Shaping a nanobody against a DUF4242 domain

A tryptophan on one of the target's helices is the landmark of this site, with aliphatic side chains and a flexible-looking loop of mixed charge nearby. The target is a DUF4242 domain-containing protein from a Chloroflexota bacterium, and the binder is a nanobody. All structures and outcomes here are computed, not measured.

Target: MNYYLAEMKLRVDAGSDLSWIRQVLDAACRRVDGASPGLKILSAVHIPDDGRLSCIVTAAGREDVQRLFDIALLPSARVLEVVDV

Starting nanobody: EVQLVESGGGLVQAGGSLRLSCAASGSISNILMERWYRQAPGKQRELVASIILGAETNYVDSVKGRFTISRDNAENTLYLQMNSLKPEDTAVYYCWDALRNYRVRGYWGQGTQVTVSS

In silico complex, binder last:
């Protein structure tokens, strides 16, 4: 399993509670997990001032992370392999 | 611009059934999350049911086994099938959709009244 940083532009205008975004991401993970075991979202933050979503994800490969966001109906992400420090 | 319009509310006897509809106008292609809420007089609006990415459903305990959330993509319509209705289900029911186009945005319907008589 590798660690990935995924970043995308995501402007959100859906009220004050954004926890539903994590529920969508987790549901997408469950849908992909049958084809990509070990795909997990370790953290997800939305940065309102920049209109960005940033995630740390474990996955077998970069393509699994890209598929996650496609299934979640979210914008294209910049996906970088990273190491835990 | 997306607008949500609820329908199907009304007066029904305890033990009866109603099917609520939430029709969306406009292009609806990126539906992230859909929910039904309800608000009884003098109470806070509460979550009733949700459907995530058109598939995964969740329900508040008080309606499990009695209510079913579903979606018809061809009709751009969200449904709430309500069976075995109780007087405590009396409330205004609202649909809520989180949609993505340029930005992610939440949309509320105006509500439909459900009244369950004993």
């Amino acid at each position: 399993m590798n660690y990935y940083l995924a970043e995308m532009k995501l402007r959100v205008d859906a009220g004050s509670d954004l926890s539903w975004i994590r529920q969508v991401l987790d549901a997408a993970c469950r849908r992909v997990d049958g084809a990509s075991p070990g795909l997990k979202i370790l953290s997800a933050v939305h940065i309102p001032d920049d209109g960005r979503l940033s995630c740390i994800v474990t996955a077998a490969g970069r393509e699994d992370v890209q598929r996650l966001f496609d299934i979640a109906l979210l914008p294209s992400a910049r996906v970088l392999e990273v190491v835990d420090v | 611009e997306v607008q949500l319009v609820e329908s199907g509310g009304g007066l029904v006897q305890a033990g009866g059934s109603l099917r609520l509809s939430c029709a969306a106008s406009g292009s609806i292609s990126n539906i992230l999350m859909e929910r039904w809420y309800r608000q009884a007089p003098g109470k806070q609006r509460e979550l009733v049911a949700s459907i995530i990415l058109g598939a995964e459903t969740n329900y508040v305990d008080s309606v499990k086994g009695r209510f079913t959330i579903s979606r018809d993509n061809a009709e751009n319509t969200l449904y709430l099938q309500m069976n075995s209705l109780k007087p405590e289900d009396t409330a205004v029911y609202y649909c809520w959709d989180a949609l993505r186009n340029y930005r992610v945005r939440g949309y509320w319907g105006q509500g439909t009244q459900v009244t369950v008589s004993s």

Numbering is sequential along each chain, not an antibody scheme. At the start, binder L32, M33, W96, A98 and V104 surround that tryptophan, target W20. CDR2 lies along the same helix, and CDR3 reaches the target loop around R11 and D13. Each variant is compared with the parent sequence, meaning the best design so far.

The first variant combines N30R, R35K, R103L and R105Q, and is predicted to impair binding severely. Binder R30 gains contact with target L73, but K35 lacks the arginine's hydrogen bond to target Q23, and both CDR3 salt bridges to target D13 disappear. These polar losses plausibly outweigh the new packing, though no single substitution can be blamed.

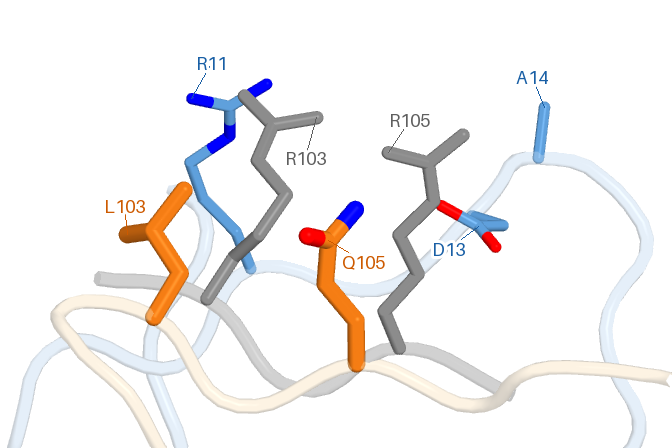
R103L and R105Q beside target R11, D13 and A14, with old side chains gray, new ones orange and target residues blue. Only one of the repeated predictions is pictured each time, with dashes for its possible hydrogen bonds; a bond that most other predictions lack is treated as absent in the text.

With I31P, R35D and G106D, the modelled interaction gets much weaker. No reliable pose emerges, so there are no new contacts to read. Proline restricts the CDR1 backbone, and aspartate at 35 shortens and reverses the charge of the side chain that reached target Q23; either might contribute.

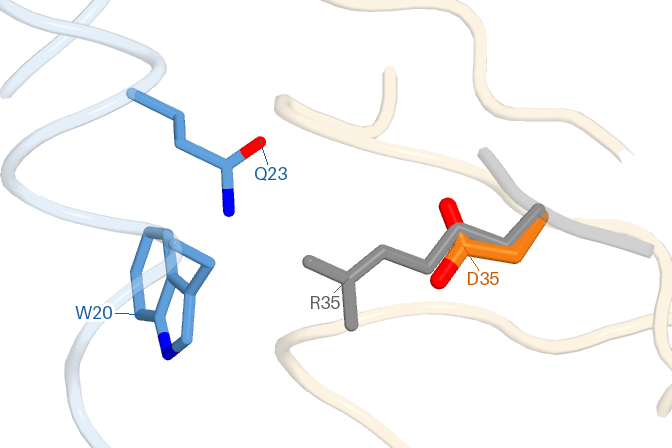
R35D near target W20 and Q23.

L32I, M33I, L53Y and E56L together are predicted to be very damaging, and the complex cannot be placed with confidence. Leucine cannot keep binder E56's salt bridge to target R30, and tyrosine may be too bulky where binder L53 sits among target V24, A28, A72 and L73.

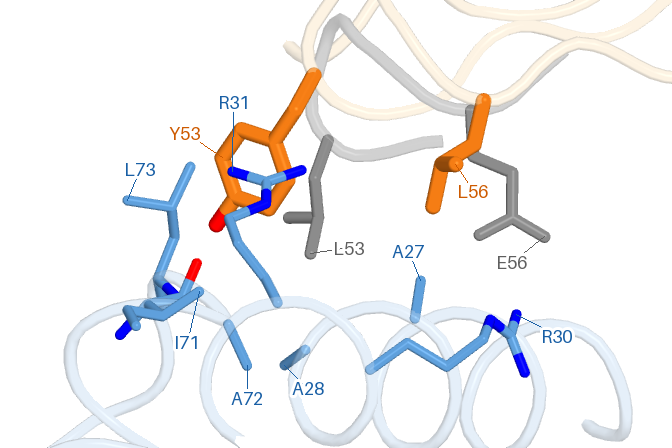
L53Y and E56L laid onto the earlier pose, with target A27, A28, R30, R31 and I71 to L73.

Y102W in CDR3 is expected to help, and it becomes part of the parent sequence. The tyrosine rests against target R11, whereas the tryptophan has no lasting target contact. Binder G106 gains a backbone hydrogen bond with target D13 while binder R105 loses its salt bridge there. The loop may settle differently, but the contacts do not clearly explain the gain.

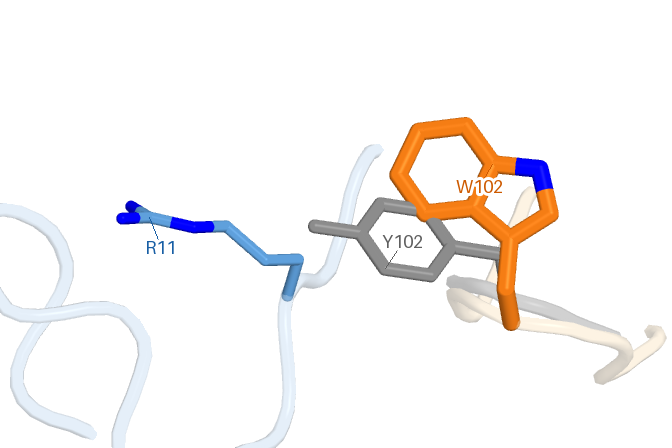
Y102W and target R11.

Combining N30W, I31V, R35H and G106N is expected to hurt badly. The substitutions affect two CDR1 residues beside target L73, the arginine that bonds to target Q23, and the glycine beside target D13. Without a trustworthy pose, their effects cannot be separated.

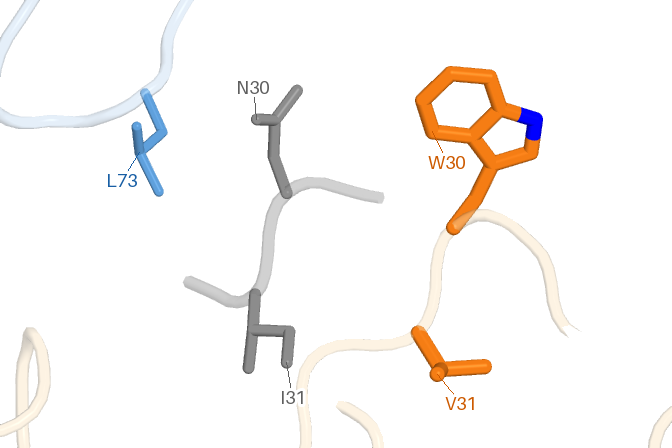
N30W and I31V laid onto the earlier pose, near target L73.

G106Q alone is predicted to be tolerated, with no clear gain, and is not kept. The glutamine lies against target W20 and hydrogen-bonds to the backbone of target D17, and binder R105 recovers its salt bridge. However, backbone bonds from binder 104 and 106 to target D13 are lost, so the exchange may simply be even.

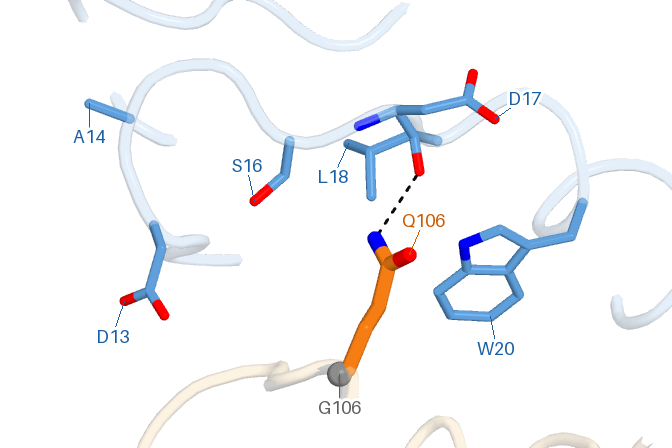
G106Q with target D13, A14, S16 to L18 and W20.

I52V in CDR2 leaves the modelled interaction about as strong, and the parent sequence stays. Valine, one carbon smaller, gives up contact with target Q23 but still covers target V24 and A27, which appears to be enough.

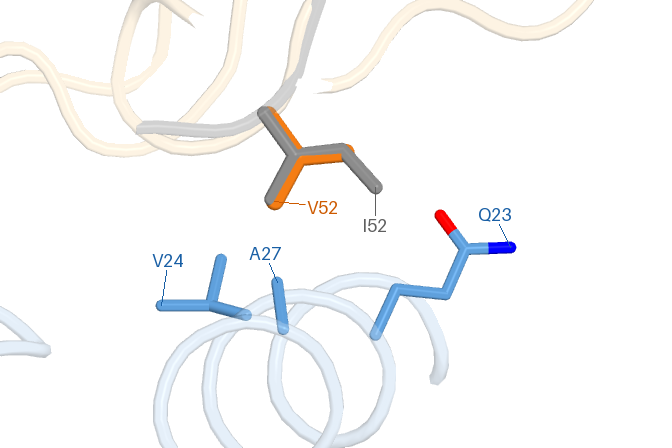
I52V against target Q23, V24 and A27.

The set L32I, A55E and G106Q is predicted to improve binding, and all three are carried forward. Binder I32 adds target V24 to its contacts with W20 and L73. Binder E55 forms a salt bridge with target R31, which alanine could not, and binder Q106 meets target W20 and bonds to the backbone of R11 and D13. Binder R35 also gains a salt bridge to target D17, a hydrogen bond to S19 and packing on W20. Since G106Q was neutral alone, the gain probably needs at least one of its companions.

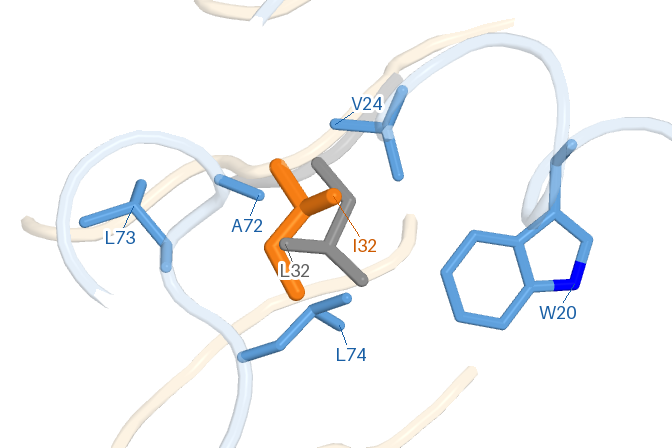
L32I among target W20, V24 and A72 to L74.

With I32M, R35N and S50N, the modelled interaction gets far weaker. The short, neutral N35 keeps none of the arginine's contacts, and binder Y37 loses its hold on target D17 too. Binder M32 reaches as far as target L74, while N50, like the serine, only grazes target Q23.

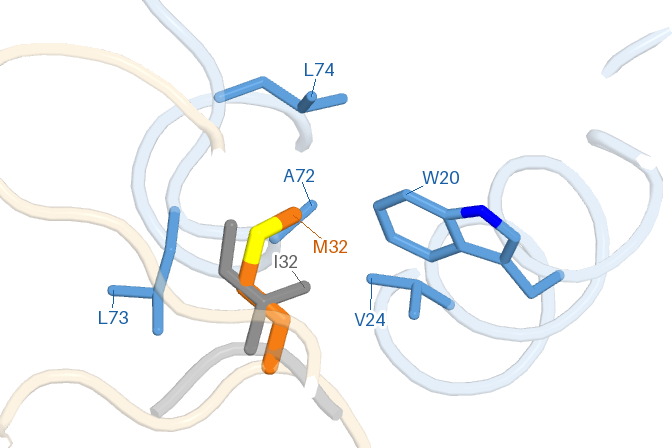
I32M, one of this variant's substitutions, with target W20, V24 and A72 to L74.

L53E, E55W and W96M are predicted to impair binding. Binder E53 leaves the largely hydrophobic patch that leucine occupied, as might be expected of a charged group. Binder W55 spreads over target A27, A28, R31 and I71 but forfeits the salt bridge, and M96 still meets target W20. The new aromatic surface apparently does not repay the losses.

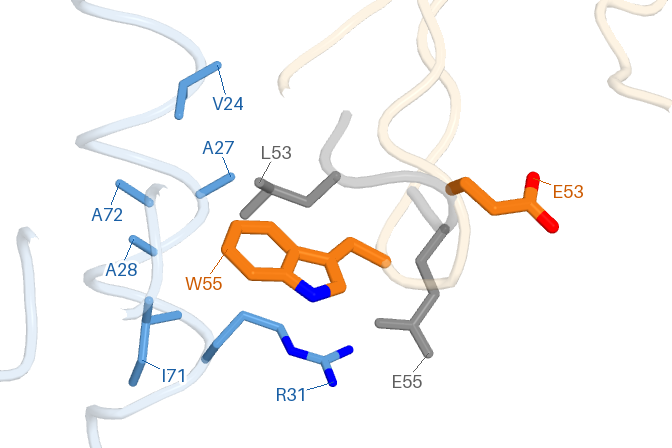
L53E and E55W, with the old binder laid onto the new pose, near target V24, A27, A28, R31, I71 and A72.

I32M by itself is predicted to be strongly damaging. Methionine keeps the isoleucine's contacts and adds target L74, yet binder R35 loses target D17, S19 and W20. The longer side chain may shift how CDR1 sits, so extra contact at one position can be costly at another. This substitution could also account for much of the loss seen with R35N and S50N.

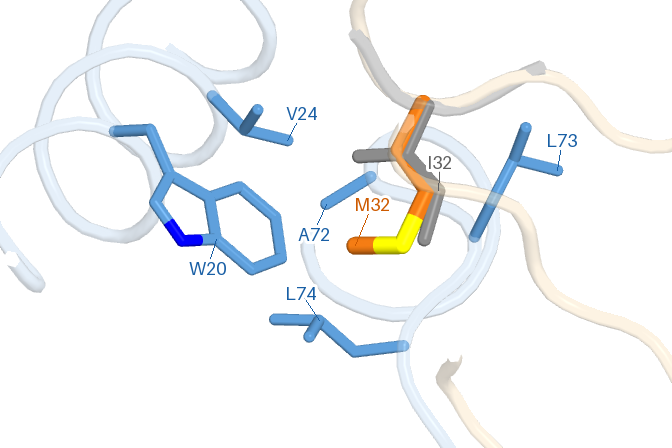
I32M alone, with target W20, V24 and A72 to L74.

Q106H is expected to hurt. Histidine keeps the bond to the target R11 backbone and engages target V12 and D13, but both it and binder A98 lose contact with target W20. Reduced coverage of the tryptophan is a possible cause.

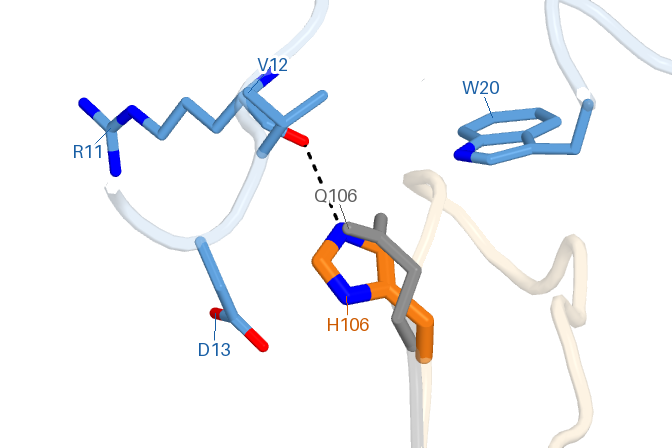
Q106H with target R11, V12, D13 and W20.

R35H alone is predicted to impair binding drastically, leaving no dependable pose. Histidine is shorter and mostly uncharged, so it is unlikely to span target D17, S19, W20 and Q23 as arginine does. This isolates position 35 as important, and fits the poor showing of the earlier variants that changed it.

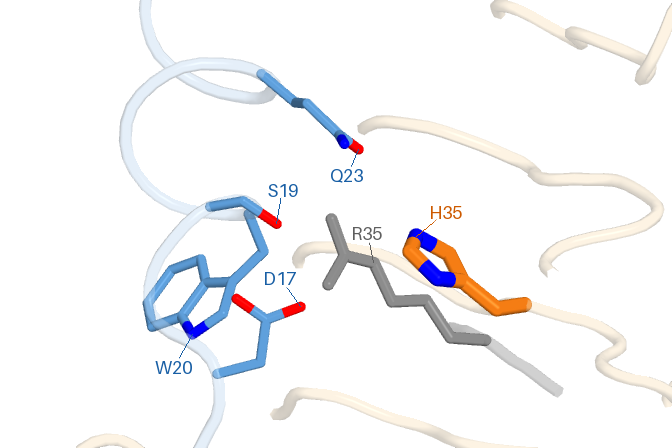
R35H with target D17, S19, W20 and Q23.

For R35K, I52E, L53I and V104F, the modelled interaction gets much weaker and no convincing complex forms. Lysine retains the charge but lacks arginine's broad hydrogen-bonding group. The variant also puts an acid against target V24 and A27, reshapes binder 53, and adds bulk beside target L10 and P75, so the cause remains open.

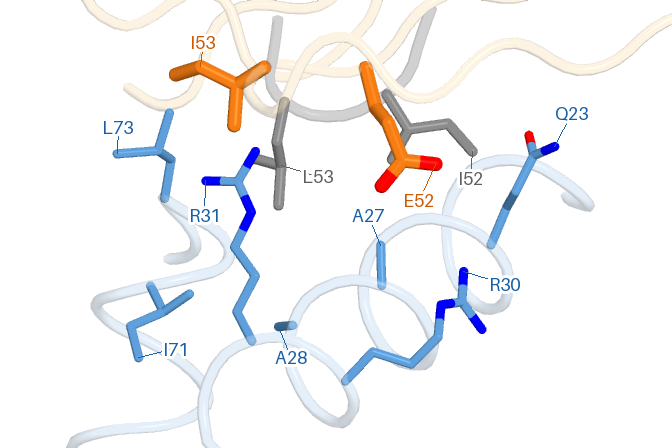
L53I and I52E laid onto the earlier pose, with target Q23, A27, A28, R30, R31, I71 and L73.

M33I, I52V, G54E and R103G are predicted to be advantageous, and the parent sequence takes all four. Binder I33 and V52 keep their predecessors' contacts along the helix, and binder S50 gains a hydrogen bond to target Q23. Glycine at 103 removes a positive charge near target R11, which may relieve repulsion. Binder E54 makes no steady contact. The credit cannot be divided, although I52V was neutral on its own earlier.

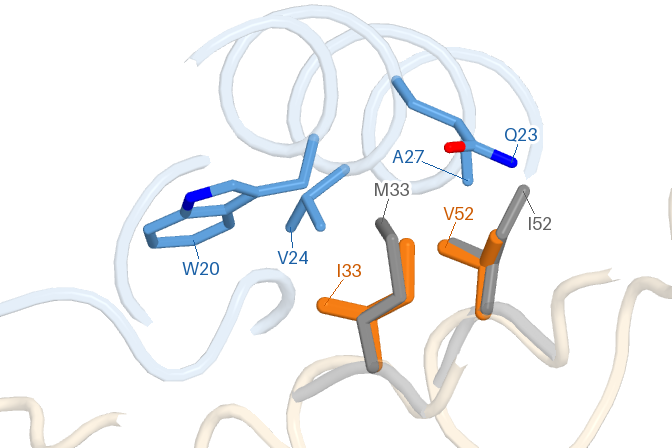
I52V and M33I against target W20, Q23, V24 and A27.

N30K is predicted to be tolerated, without benefit, and is not kept. The lysine leans on target L73, which asparagine hardly reaches, but binder R100 loses its packing there, so one contact seems to replace another.

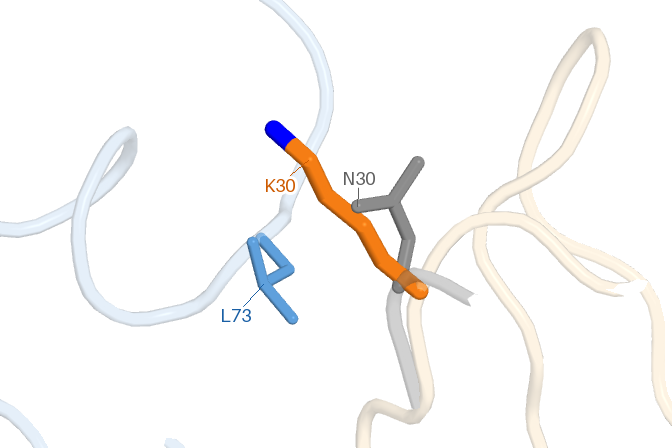
N30K beside target L73.

I32L, I33W and R100E together are expected to hurt greatly, and the pose becomes unreliable. Tryptophan may overfill the space against target W20, Q23 and V24, while glutamate cannot donate the side-chain hydrogen bond that arginine can offer the target L74 backbone. Both explanations are tentative.

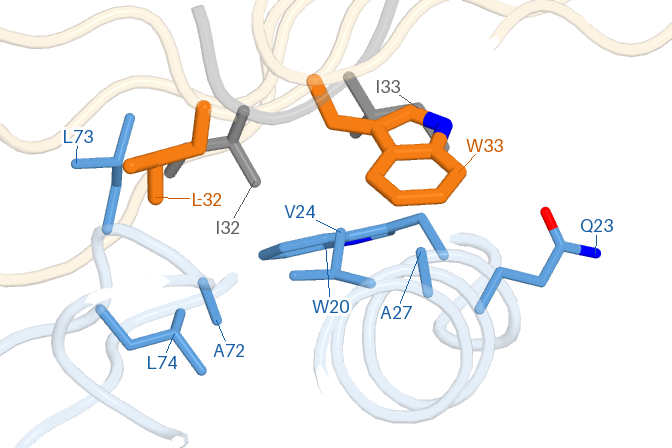
I33W and I32L with target W20, Q23, V24, A27 and A72 to L74.

The best design overall carries L32I, M33I, I52V, G54E, A55E, Y102W, R103G and G106Q. It is predicted to bind far better than the starting nanobody, with a confidently modelled interface.

Final nanobody: EVQLVESGGGLVQAGGSLRLSCAASGSISNIIIERWYRQAPGKQRELVASIVLEEETNYVDSVKGRFTISRDNAENTLYLQMNSLKPEDTAVYYCWDALRNWGVRQYWGQGTQVTVSS

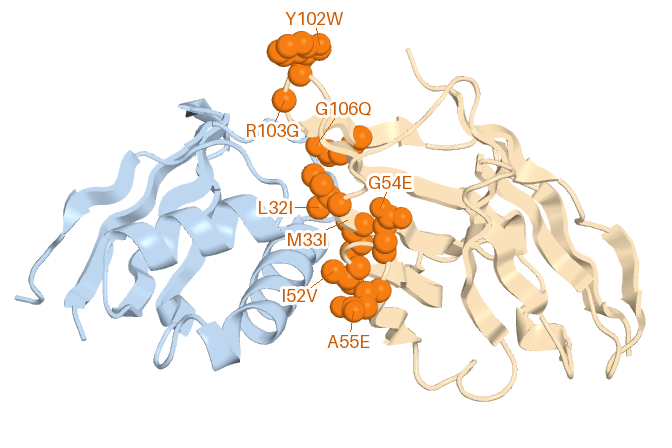
The final complex, with the target pale blue, the binder pale orange and side chains that differ from the start as orange spheres.

Against this target, the predictions favor arginine at binder 35, where it links target D17, S19, W20 and Q23. They favor compact aliphatic side chains over the hydrophobic face formed by target V24, A27, A28 and L73: isoleucine at binder 32 and 33, valine or isoleucine at 52, and leucine at 53. Binder W96 and A98 help cover target W20, while binder R100 and V104 hold the target loops around L74 and L10.

At the rim, the favored design pairs binder E55 and E56 with target R31 and R30, offers target Q23 hydrogen bonds from binder S50 and N58, and prefers glutamine to histidine at binder 106. The clearest things to avoid are methionine at binder 32 and losing the arginine at 35. Charges or large aromatics at binder 33, 52 and 53 also look unfavorable, though that evidence comes only from variants with several substitutions.